Target, a DUF4279 domain-containing protein: MSDVYELTIAVDLRDEISDAELAELSWHLGIGPRPDRLTIVTAFPVVVLDDSDMPVIEDDPRPLLAGRGAAWRVGGVLCSALASRADLPRKGWSLMSRQEMHPDDFDEVGELLRWLAARAHATHVREDGAVGVGFLRFHEAEIPEALRVESGQVRWPA

Starting minibinder: SDEDYDKFALMFMSVLDLIPKITKEEFKEYIKKLQKEAEEYADFGVFKIALKLLEERFKEKHK

Predicted structure:
């Protein structure tokens, strides 16, 4: 039995994103290959046992927003999209994603959310000063709750 | 505004939940409502790609 969450990300990013960062973001979204070097979420620690049954930390990079098709528990469909606004006055990128998230992914998704919030267009700054980047819903809950980043920290719903 | 973002995002999530269950005519009505909202509250570029994404997912699911 696993706790599963609906993660919805909706953010307008400024045009201050390098080609390398864009490639890495595209990998997370499942629309591009993994780049040689990771700079957005740089560590995916997992604890494994070595040959002597001693805990050691290994690195297990994985795309965080690449789910597609029918959702398992949260209903509906999983998807991601990234679109350029290069030909518009407010240049940058628009990102939408809907994913199923397991609690094991909270730390890595949190790093990604902080990165997105730091590059979010000013329209995402809410009245309380936090940056709104999406919504999170426990699969058994009816109402999703806003995801906000404040002072470099994700305010996870209770 | 914060209310515009939240309202649109919640409608987007609701339509995504309904894609496996609704008819083409029902989907068109939801998209029309979302387009109207996006025009009135145009602070967010994500509203435009949300509509495209919903259409692509509906086509894929109902292929």
């Amino acid at each position: 039995m696993s706790d599963v969450y609906e993660l919805t990300i909706a953010v307008d990013l400024r045009d201050e994103i390098s080609d390398a960062e864009l490639a890495e973001l595209s990998w997370h979204l499942g629309i591009g290959p993994r780049p040689d070097r990771l700079t957005i979420v740089t560590a995916f620690p997992v604890v494994v046992l070595d040959d002597s049954d001693m805990p050691v930390i290994e690195d297990d990079p994985r795309p965080l927003l690449a789910g597609r098709g029918a959702a398992w528990r949260v209903g509906g469909v999983l998807c991601s999209a990234l679109a350029s606004r290069a030909d518009l006055p407010r240049k940058g990128w628009s990102l939408m994603s809907r994913q199923e998230m397991h609690p094991d992914d909270f730390d890595e998704v949190g790093e990604l959310l902080r990165w997105l919030a730091a590059r979010a267009h000013a329209t995402h700054v809410r009245e309380d000063g936090a940056v709104g980047v999406g919504f999170l819903r426990f699969h058994e809950a009816e109402i999703p709750e806003a995801l906000r980043v404040e002072s470099g920290q994700v305010r996870w719903p209770a | 505004s914060d209310e515009d973002y939240d309202k649109f995002a919640l409608m987007f999530m609701s339509v995504l939940d309904l894609i496996p269950k609704i008819t083409k005519e029902e989907f068109k009505e939801y998209i029309k409502k979302l387009q109207k909202e996006a025009e009135e509250y145009a602070d967010f570029g994500v509203f435009k790609i949300a509509l495209k994404l919903l259409e692509e997912r509906f086509k894929e699911k109902h292929k």

All structures and outcomes below are computed predictions of the interface, and none was checked by experiment.

## Mutant 1: positions 9 and 53

The binder swaps Ala9→Tyr and Leu53→Phe gave a mutant predicted to bind much more weakly than the starting design. Ala9 had rested against the target's Phe135, and Leu53 against its Cys79 and Ala81. No reliable bound arrangement emerged, perhaps because one or both rings were too bulky. The starting design remained the baseline, the design to beat.

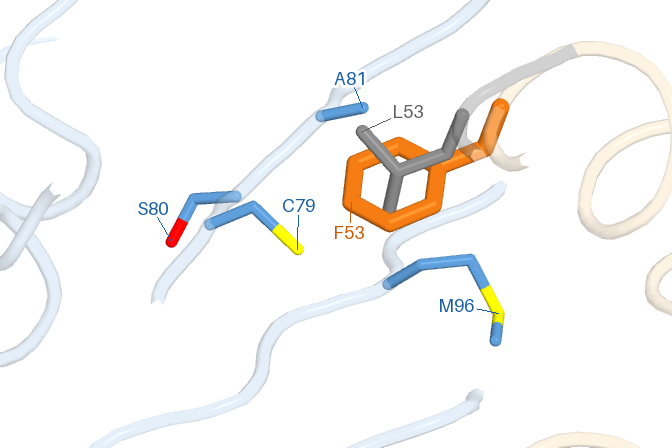
Leu53→Phe near Cys79, Ser80, Ala81 and Met96, with the old side chain gray, the new one orange and target residues blue. Each close-up shows one of several predicted models, with close polar atoms joined by dashes; the text follows the consensus of the predictions, so the two can differ.

## Mutant 2: positions 6 and 49

With Asp6→Gln and Ile49→Ala, predicted binding was weaker. Neutral Gln6 lost aspartate's salt bridge to the target's Arg126. Ile49 had covered the target's Ala81, Ala83, Ser94 and Met96, a patch that alanine only grazed, and the binder shifted. Either loss could have mattered, and neither swap was kept.

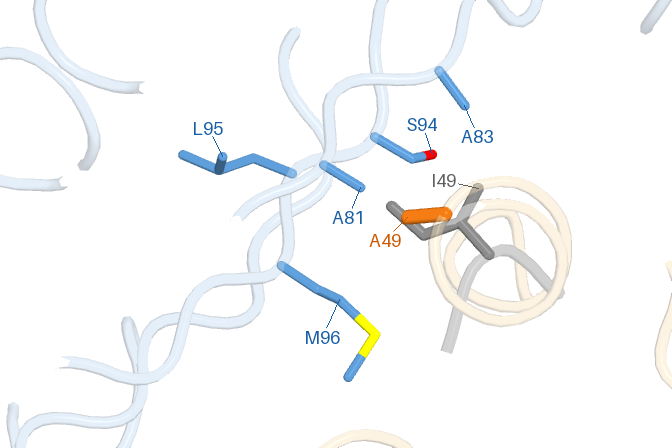
Ile49→Ala beside the target's Ala81, Ala83, Ser94 and Met96.

## Mutant 3: positions 42 and 44

Ala42→Pro and Phe44→Tyr, both in a binder loop, were predicted to tighten binding. Proline, like alanine, hardly reached the target's Arg90. Phe44 had lain against the target's Thr123 and His124, while tyrosine retained only Thr123, so these contacts did not explain the gain. Proline may have stiffened the loop. This mutant became the baseline.

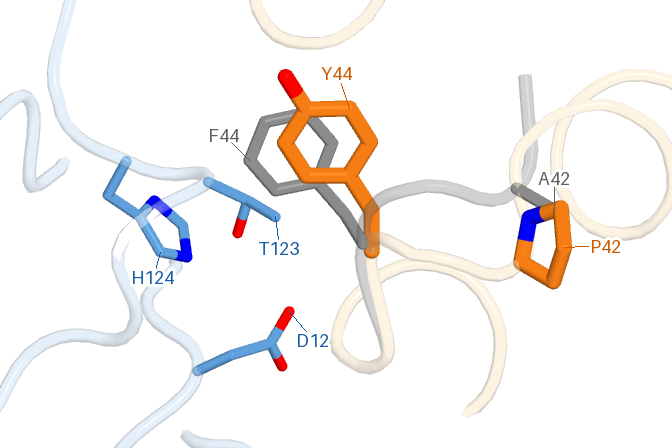
Ala42→Pro and Phe44→Tyr with the target's Asp12, Thr123 and His124.

## Mutant 4: positions 10 and 57

The mutant carrying Leu10→Arg and Arg57→Glu was predicted to bind more tightly. Leu10, in the first helix, had touched the target's Phe135 and Pro144. Arginine stayed on Phe135 and hydrogen-bonded to the Pro144 backbone, plausibly helped by its long stalk and polar tip. Glu57, in the third helix, inherited the contacts with the target's Val77 and Cys79. Both swaps were carried forward.

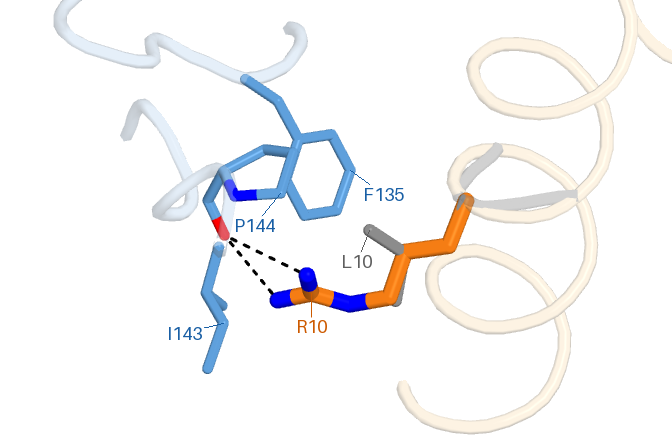
Leu10→Arg beside the target's Phe135, Ile143 and Pro144.

## Mutant 5: positions 44 and 53

Predicted binding became far weaker with Tyr44→Lys and Leu53→Val. Lysine gave up the ring's contact with the target's Thr123 and merely brushed its Asp12. Leu53 had spanned the target's Cys79, Ser80 and Ala81, but the shorter valine reached only Cys79. Packing thinned at both sites, and the baseline stood.

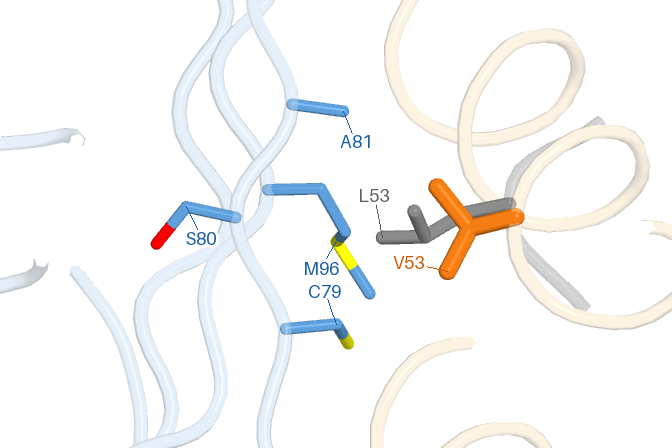
Leu53→Val beside the target's Cys79, Ser80, Ala81 and Met96.

## Mutant 6: positions 50 and 53

Ala50→Pro with Leu53→Phe was predicted to bind much more weakly. Pro50 lost alanine's contact with the target's Met96, and Phe53 kept the target's Ala81 but left Cys79 and Ser80. Proline lacks the backbone NH used in helical hydrogen bonds and may have distorted the third helix, although Phe53 was also suspect. Both swaps were dropped.

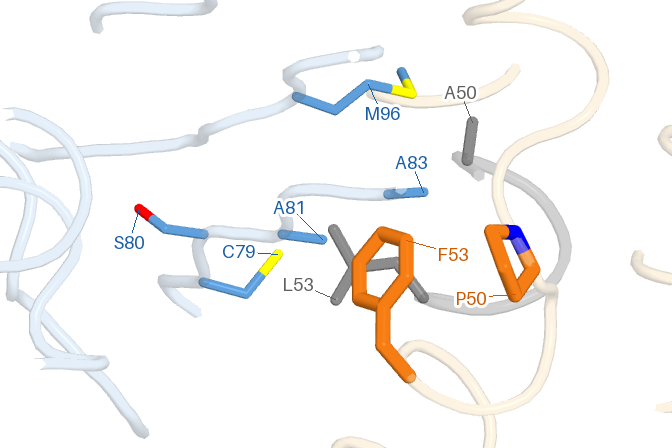
Ala50→Pro and Leu53→Phe near the target's Cys79, Ala81, Ala83 and Met96.

## Mutant 7: positions 2 and 16

Asp2→Glu and Leu16→Phe together weakened predicted binding. Glu2 added a salt bridge to the target's Arg126 while staying near its like-charged Glu127. Phe16 kept leucine's contacts with the target's Cys79 and Arg98 and also reached Met96, which the binder's Phe12 no longer touched. These changes offered no clear explanation, and the baseline was retained.

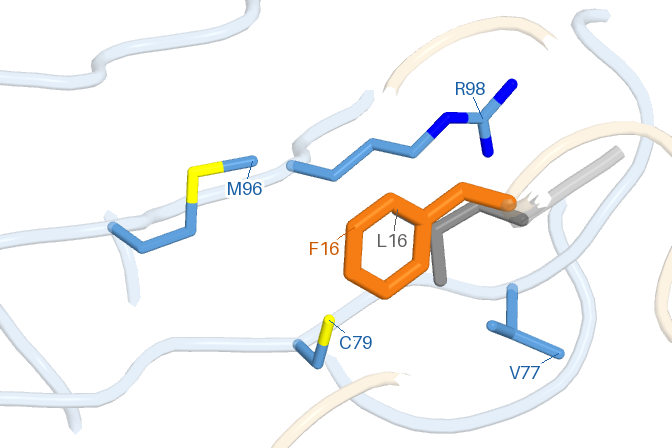
Leu16→Phe among the target's Val77, Cys79, Met96 and Arg98.

## Mutant 8: positions 13 and 41

A much weaker binder was predicted for Met13→Ile with Tyr41→Met. Isoleucine touched the same target residues as Met13: Thr8, Phe135 and Pro144. Position 41 had no lasting target contact before or after. The contacts left the drop unexplained, though branched isoleucine may have fitted less well, or Tyr41 may have supported the binder's fold. Neither swap was adopted.

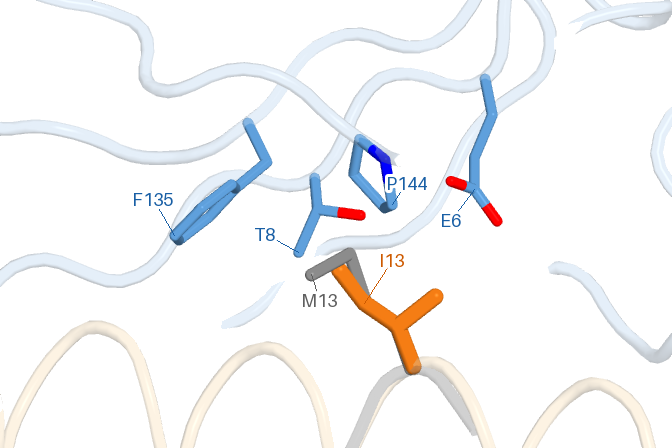
Met13→Ile beside the target's Thr8, Phe135 and Pro144.

## Mutant 9: positions 44 and 45

Tyr44→Phe and Gly45→Lys were predicted to weaken binding greatly, with no dependable bound structure. Tyr44 had rested on the target's Thr123, and the Gly45 backbone had hydrogen-bonded to its Asp12. Since the starting design had accommodated Phe44, lysine was the likelier cause: this close approach may have left little room for a side chain. The baseline was unchanged.

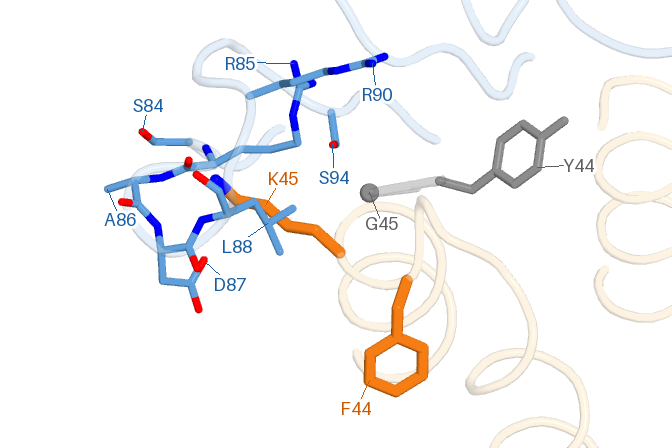
Gly45→Lys and Tyr44→Phe, laid onto the baseline's pose, near the target's Arg85, Asp87, Arg90 and Ser94.

## Mutant 10: positions 10 and 57

After Arg10→Ile and Glu57→Trp, the design was predicted to bind far more weakly. Isoleucine scarcely touched the target's Phe135 and could not replace arginine's hydrogen bond to the Pro144 backbone. Tryptophan lost the contacts with the target's Val77 and Cys79 and found no stable substitute. Greater hydrophobicity had brought no better packing, and both swaps were discarded.

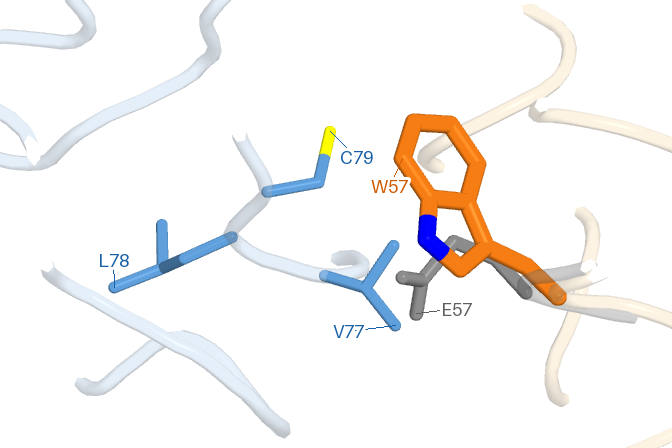
Glu57→Trp near the target's Val77, Leu78 and Cys79.

## Mutant 11: positions 2 and 45

Asp2→Leu paired with Gly45→Glu gave much weaker predicted binding. Leu2 lay against the target's His124 and Arg126 but lost aspartate's hydrogen bond to the Glu127 backbone. Glu45 preserved the backbone bond to the target's Asp12 and added contact with Arg85. Both replacements of Gly45 had now accompanied large losses, suggesting a preference for glycine. The baseline held.

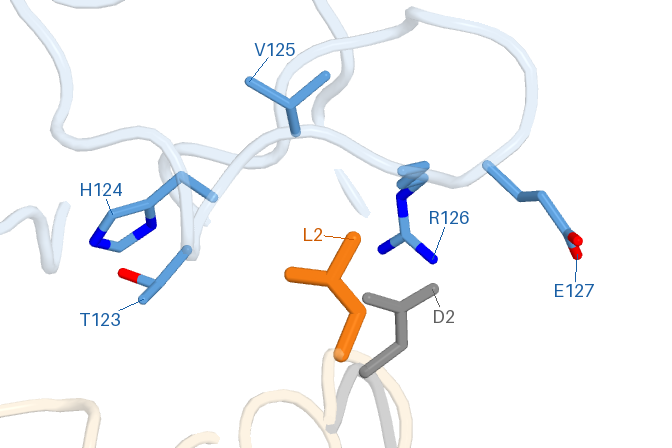
Asp2→Leu beside the target's His124, Arg126 and Glu127.

## Mutant 12: positions 2 and 16

The combination of Asp2→Tyr and Leu16→Glu was predicted to bind far more weakly. Tyr2 traded the bond to the target's Glu127 for bonds to Thr123 and Arg126, while the binder's Asp6 lost its Arg126 salt bridge. Glu16 paired with the target's Arg98 but left Cys79 and approached the negative Glu6, so repulsion and lost packing may have outweighed the new bonds. Neither swap survived.

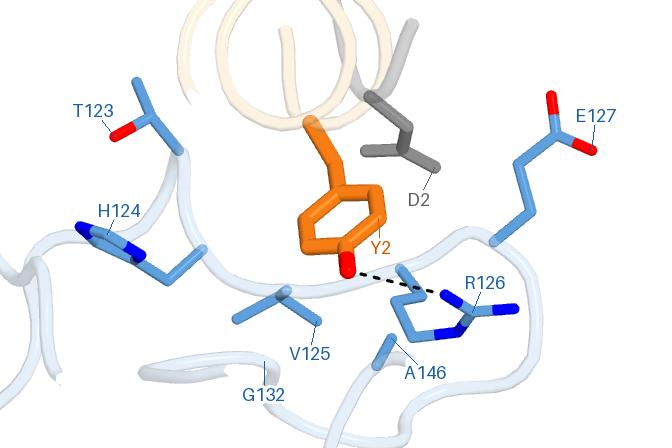
Asp2→Tyr among the target's Thr123, His124, Arg126, Glu127 and Gly132.

## Mutant 13: positions 2 and 5

Binding was predicted to be weaker with Asp2→Leu and Tyr5→Phe. Leu2 again lacked the bond to the target's Glu127. Phe5 still sat against the target's Ala10 and His124 but, having no hydroxyl, lost tyrosine's hydrogen bonds to the Ala10 and Gly134 backbones. Either polar loss might have contributed, and the baseline stayed.

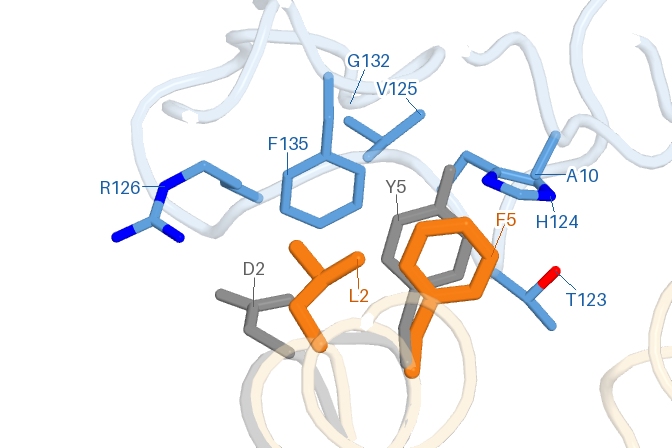
Asp2→Leu and Tyr5→Phe near the target's Ala10, His124 and Arg126.

## Mutant 14: positions 2 and 10

Asp2→Ser and Arg10→Lys left predicted binding about the same. Ser2 moved from the target's Arg126 and Glu127 to its Thr123 and His124, and the binder's Glu3 formed a salt bridge with Arg126. Lys10 stayed on the target's Phe135 without bonding to Pro144. Neither original hydrogen bond therefore seemed indispensable, but the baseline was not displaced.

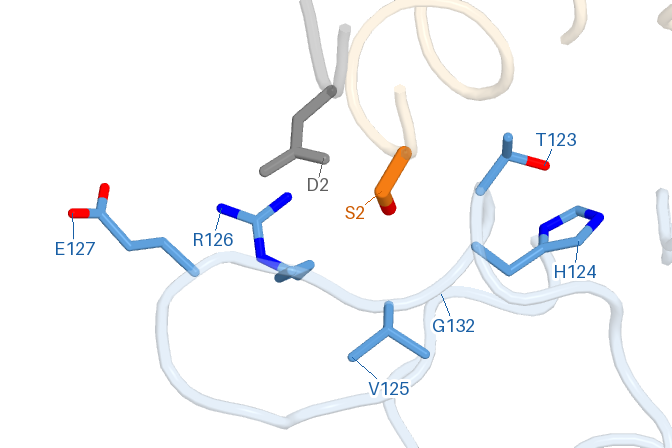
Asp2→Ser beside the target's Thr123, His124, Arg126 and Glu127.

## Mutant 15: positions 16 and 53

With Leu16→Phe and Leu53→Val, the mutant was predicted to bind about as tightly as the baseline, which was kept. Phe16 added contact with the target's Met96 and a backbone hydrogen bond to Val77. Val53 held the target's Cys79 and exchanged Ser80 and Ala81 for Met96. Either Phe16 compensated for valine, or Lys44 had caused much of the loss in mutant 5.

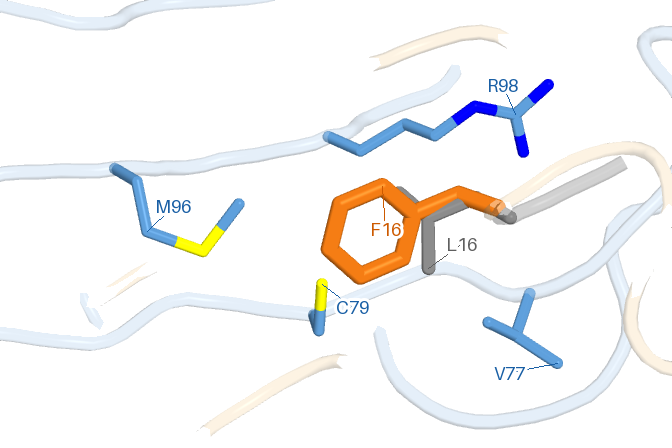
Leu16→Phe with the target's Val77, Cys79, Met96 and Arg98.

## Mutant 16: positions 6 and 43

Asp6→Asn with Asp43→Ala made predicted binding much weaker. Asn6 remained on the target's Phe135 but lost the Arg126 salt bridge, which the binder's Asp2 took up. Loop residue Asp43 had only skimmed the target, whereas Ala43 made a backbone bond to its Arg90. As in mutant 2, neutralizing Asp6 accompanied a decline, hinting that its charge mattered. Both swaps were set aside.

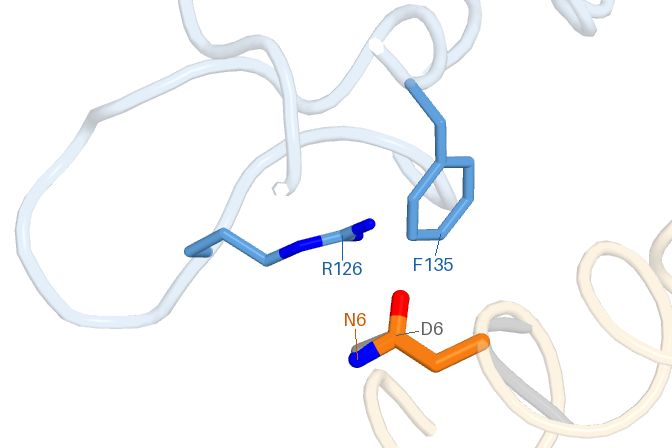
Asp6→Asn beside the target's Arg126 and Phe135.

## Mutant 17: positions 16 and 49

Tighter binding was predicted for Leu16→Phe with Ile49→Leu. Phe16 kept the target's Cys79 and Arg98 and again bonded to Val77 backbone to backbone. Leu49 covered the same target patch as isoleucine, exchanging Leu82 for Leu95. Phe16 had brought no gain with other partners, so leucine's shape, or the combination, probably helped. This mutant became the baseline.

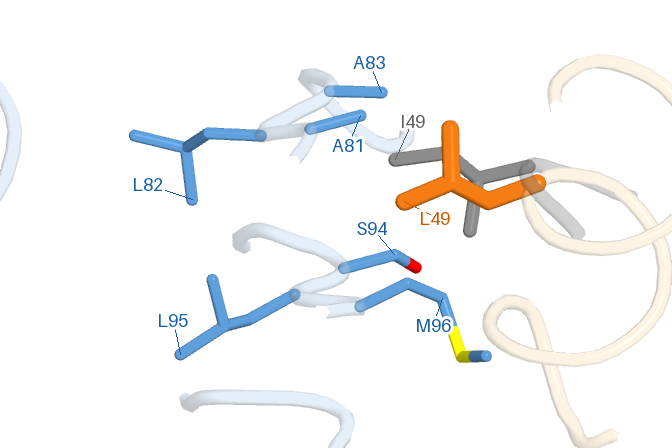
Ile49→Leu against the target's Ala81, Ala83, Ser94, Leu95 and Met96.

## Mutant 18: positions 17 and 43

Asp17→Ala and Asp43→Gln were predicted to bind more weakly than the new baseline. Ala17 retained the backbone bond to the target's Gly76 but lost the salt bridge to Arg98. Gln43 settled against the target's Thr123, which aspartate had hardly reached. The lost charge pair was a plausible cause, though it was not tested alone. Neither swap was kept.

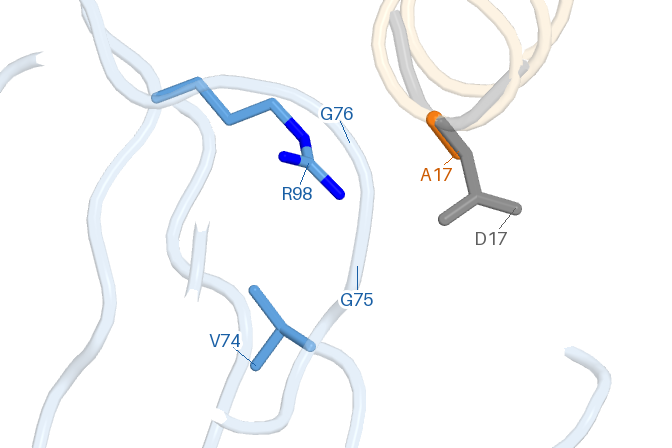
Asp17→Ala near the target's Gly75, Gly76 and Arg98.

## The resulting design

Mutant 17 was the best overall, predicted to bind much more tightly than the starting design through a confidently modelled interface. It carried Leu10→Arg, Leu16→Phe, Ala42→Pro, Phe44→Tyr, Ile49→Leu and Arg57→Glu.

Final sequence: SDEDYDKFARMFMSVFDLIPKITKEEFKEYIKKLQKEAEEYPDYGVFKLALKLLEEEFKEKHK

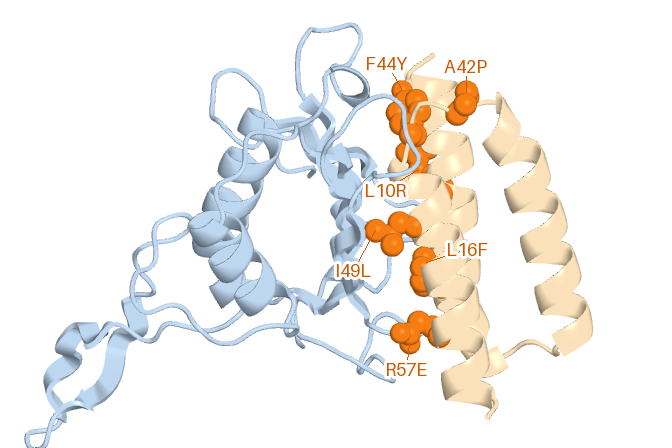
The final complex, with the target pale blue, the binder pale orange and side chains that differ from the start as orange spheres.

## What the predictions favored

Because swaps came in pairs, preferences at single positions remained inferences. Along the binder's first helix, the predictions favored small Ala9, flexible Met13 and a long, basic residue at position 10 around the target's Phe135 and Pro144. Hydrophobic leucine or phenylalanine at position 16 suited the target's Cys79 and Arg98. Acidic Asp6 and Asp17 paired with the target's Arg126 and Arg98, and Tyr5 was best retained.

In the binder's loop and third helix, they favored Pro42 with an aromatic Tyr44, the latter against the target's Thr123 and His124. Gly45 and Val46 offered backbone bonds to the target's Asp12. Leu49, Ala50 and Leu53 covered the target's strand surface around Ala81 and Met96, with Glu57 against Val77 and Cys79.

The predictions argued against replacing Gly45, neutralizing Asp6 or Asp17, and introducing an acid at 16, alanine at 49 or proline at 50. Bulky side chains at positions 2, 9, 53 and 57 also appeared only in mutants predicted to bind more weakly.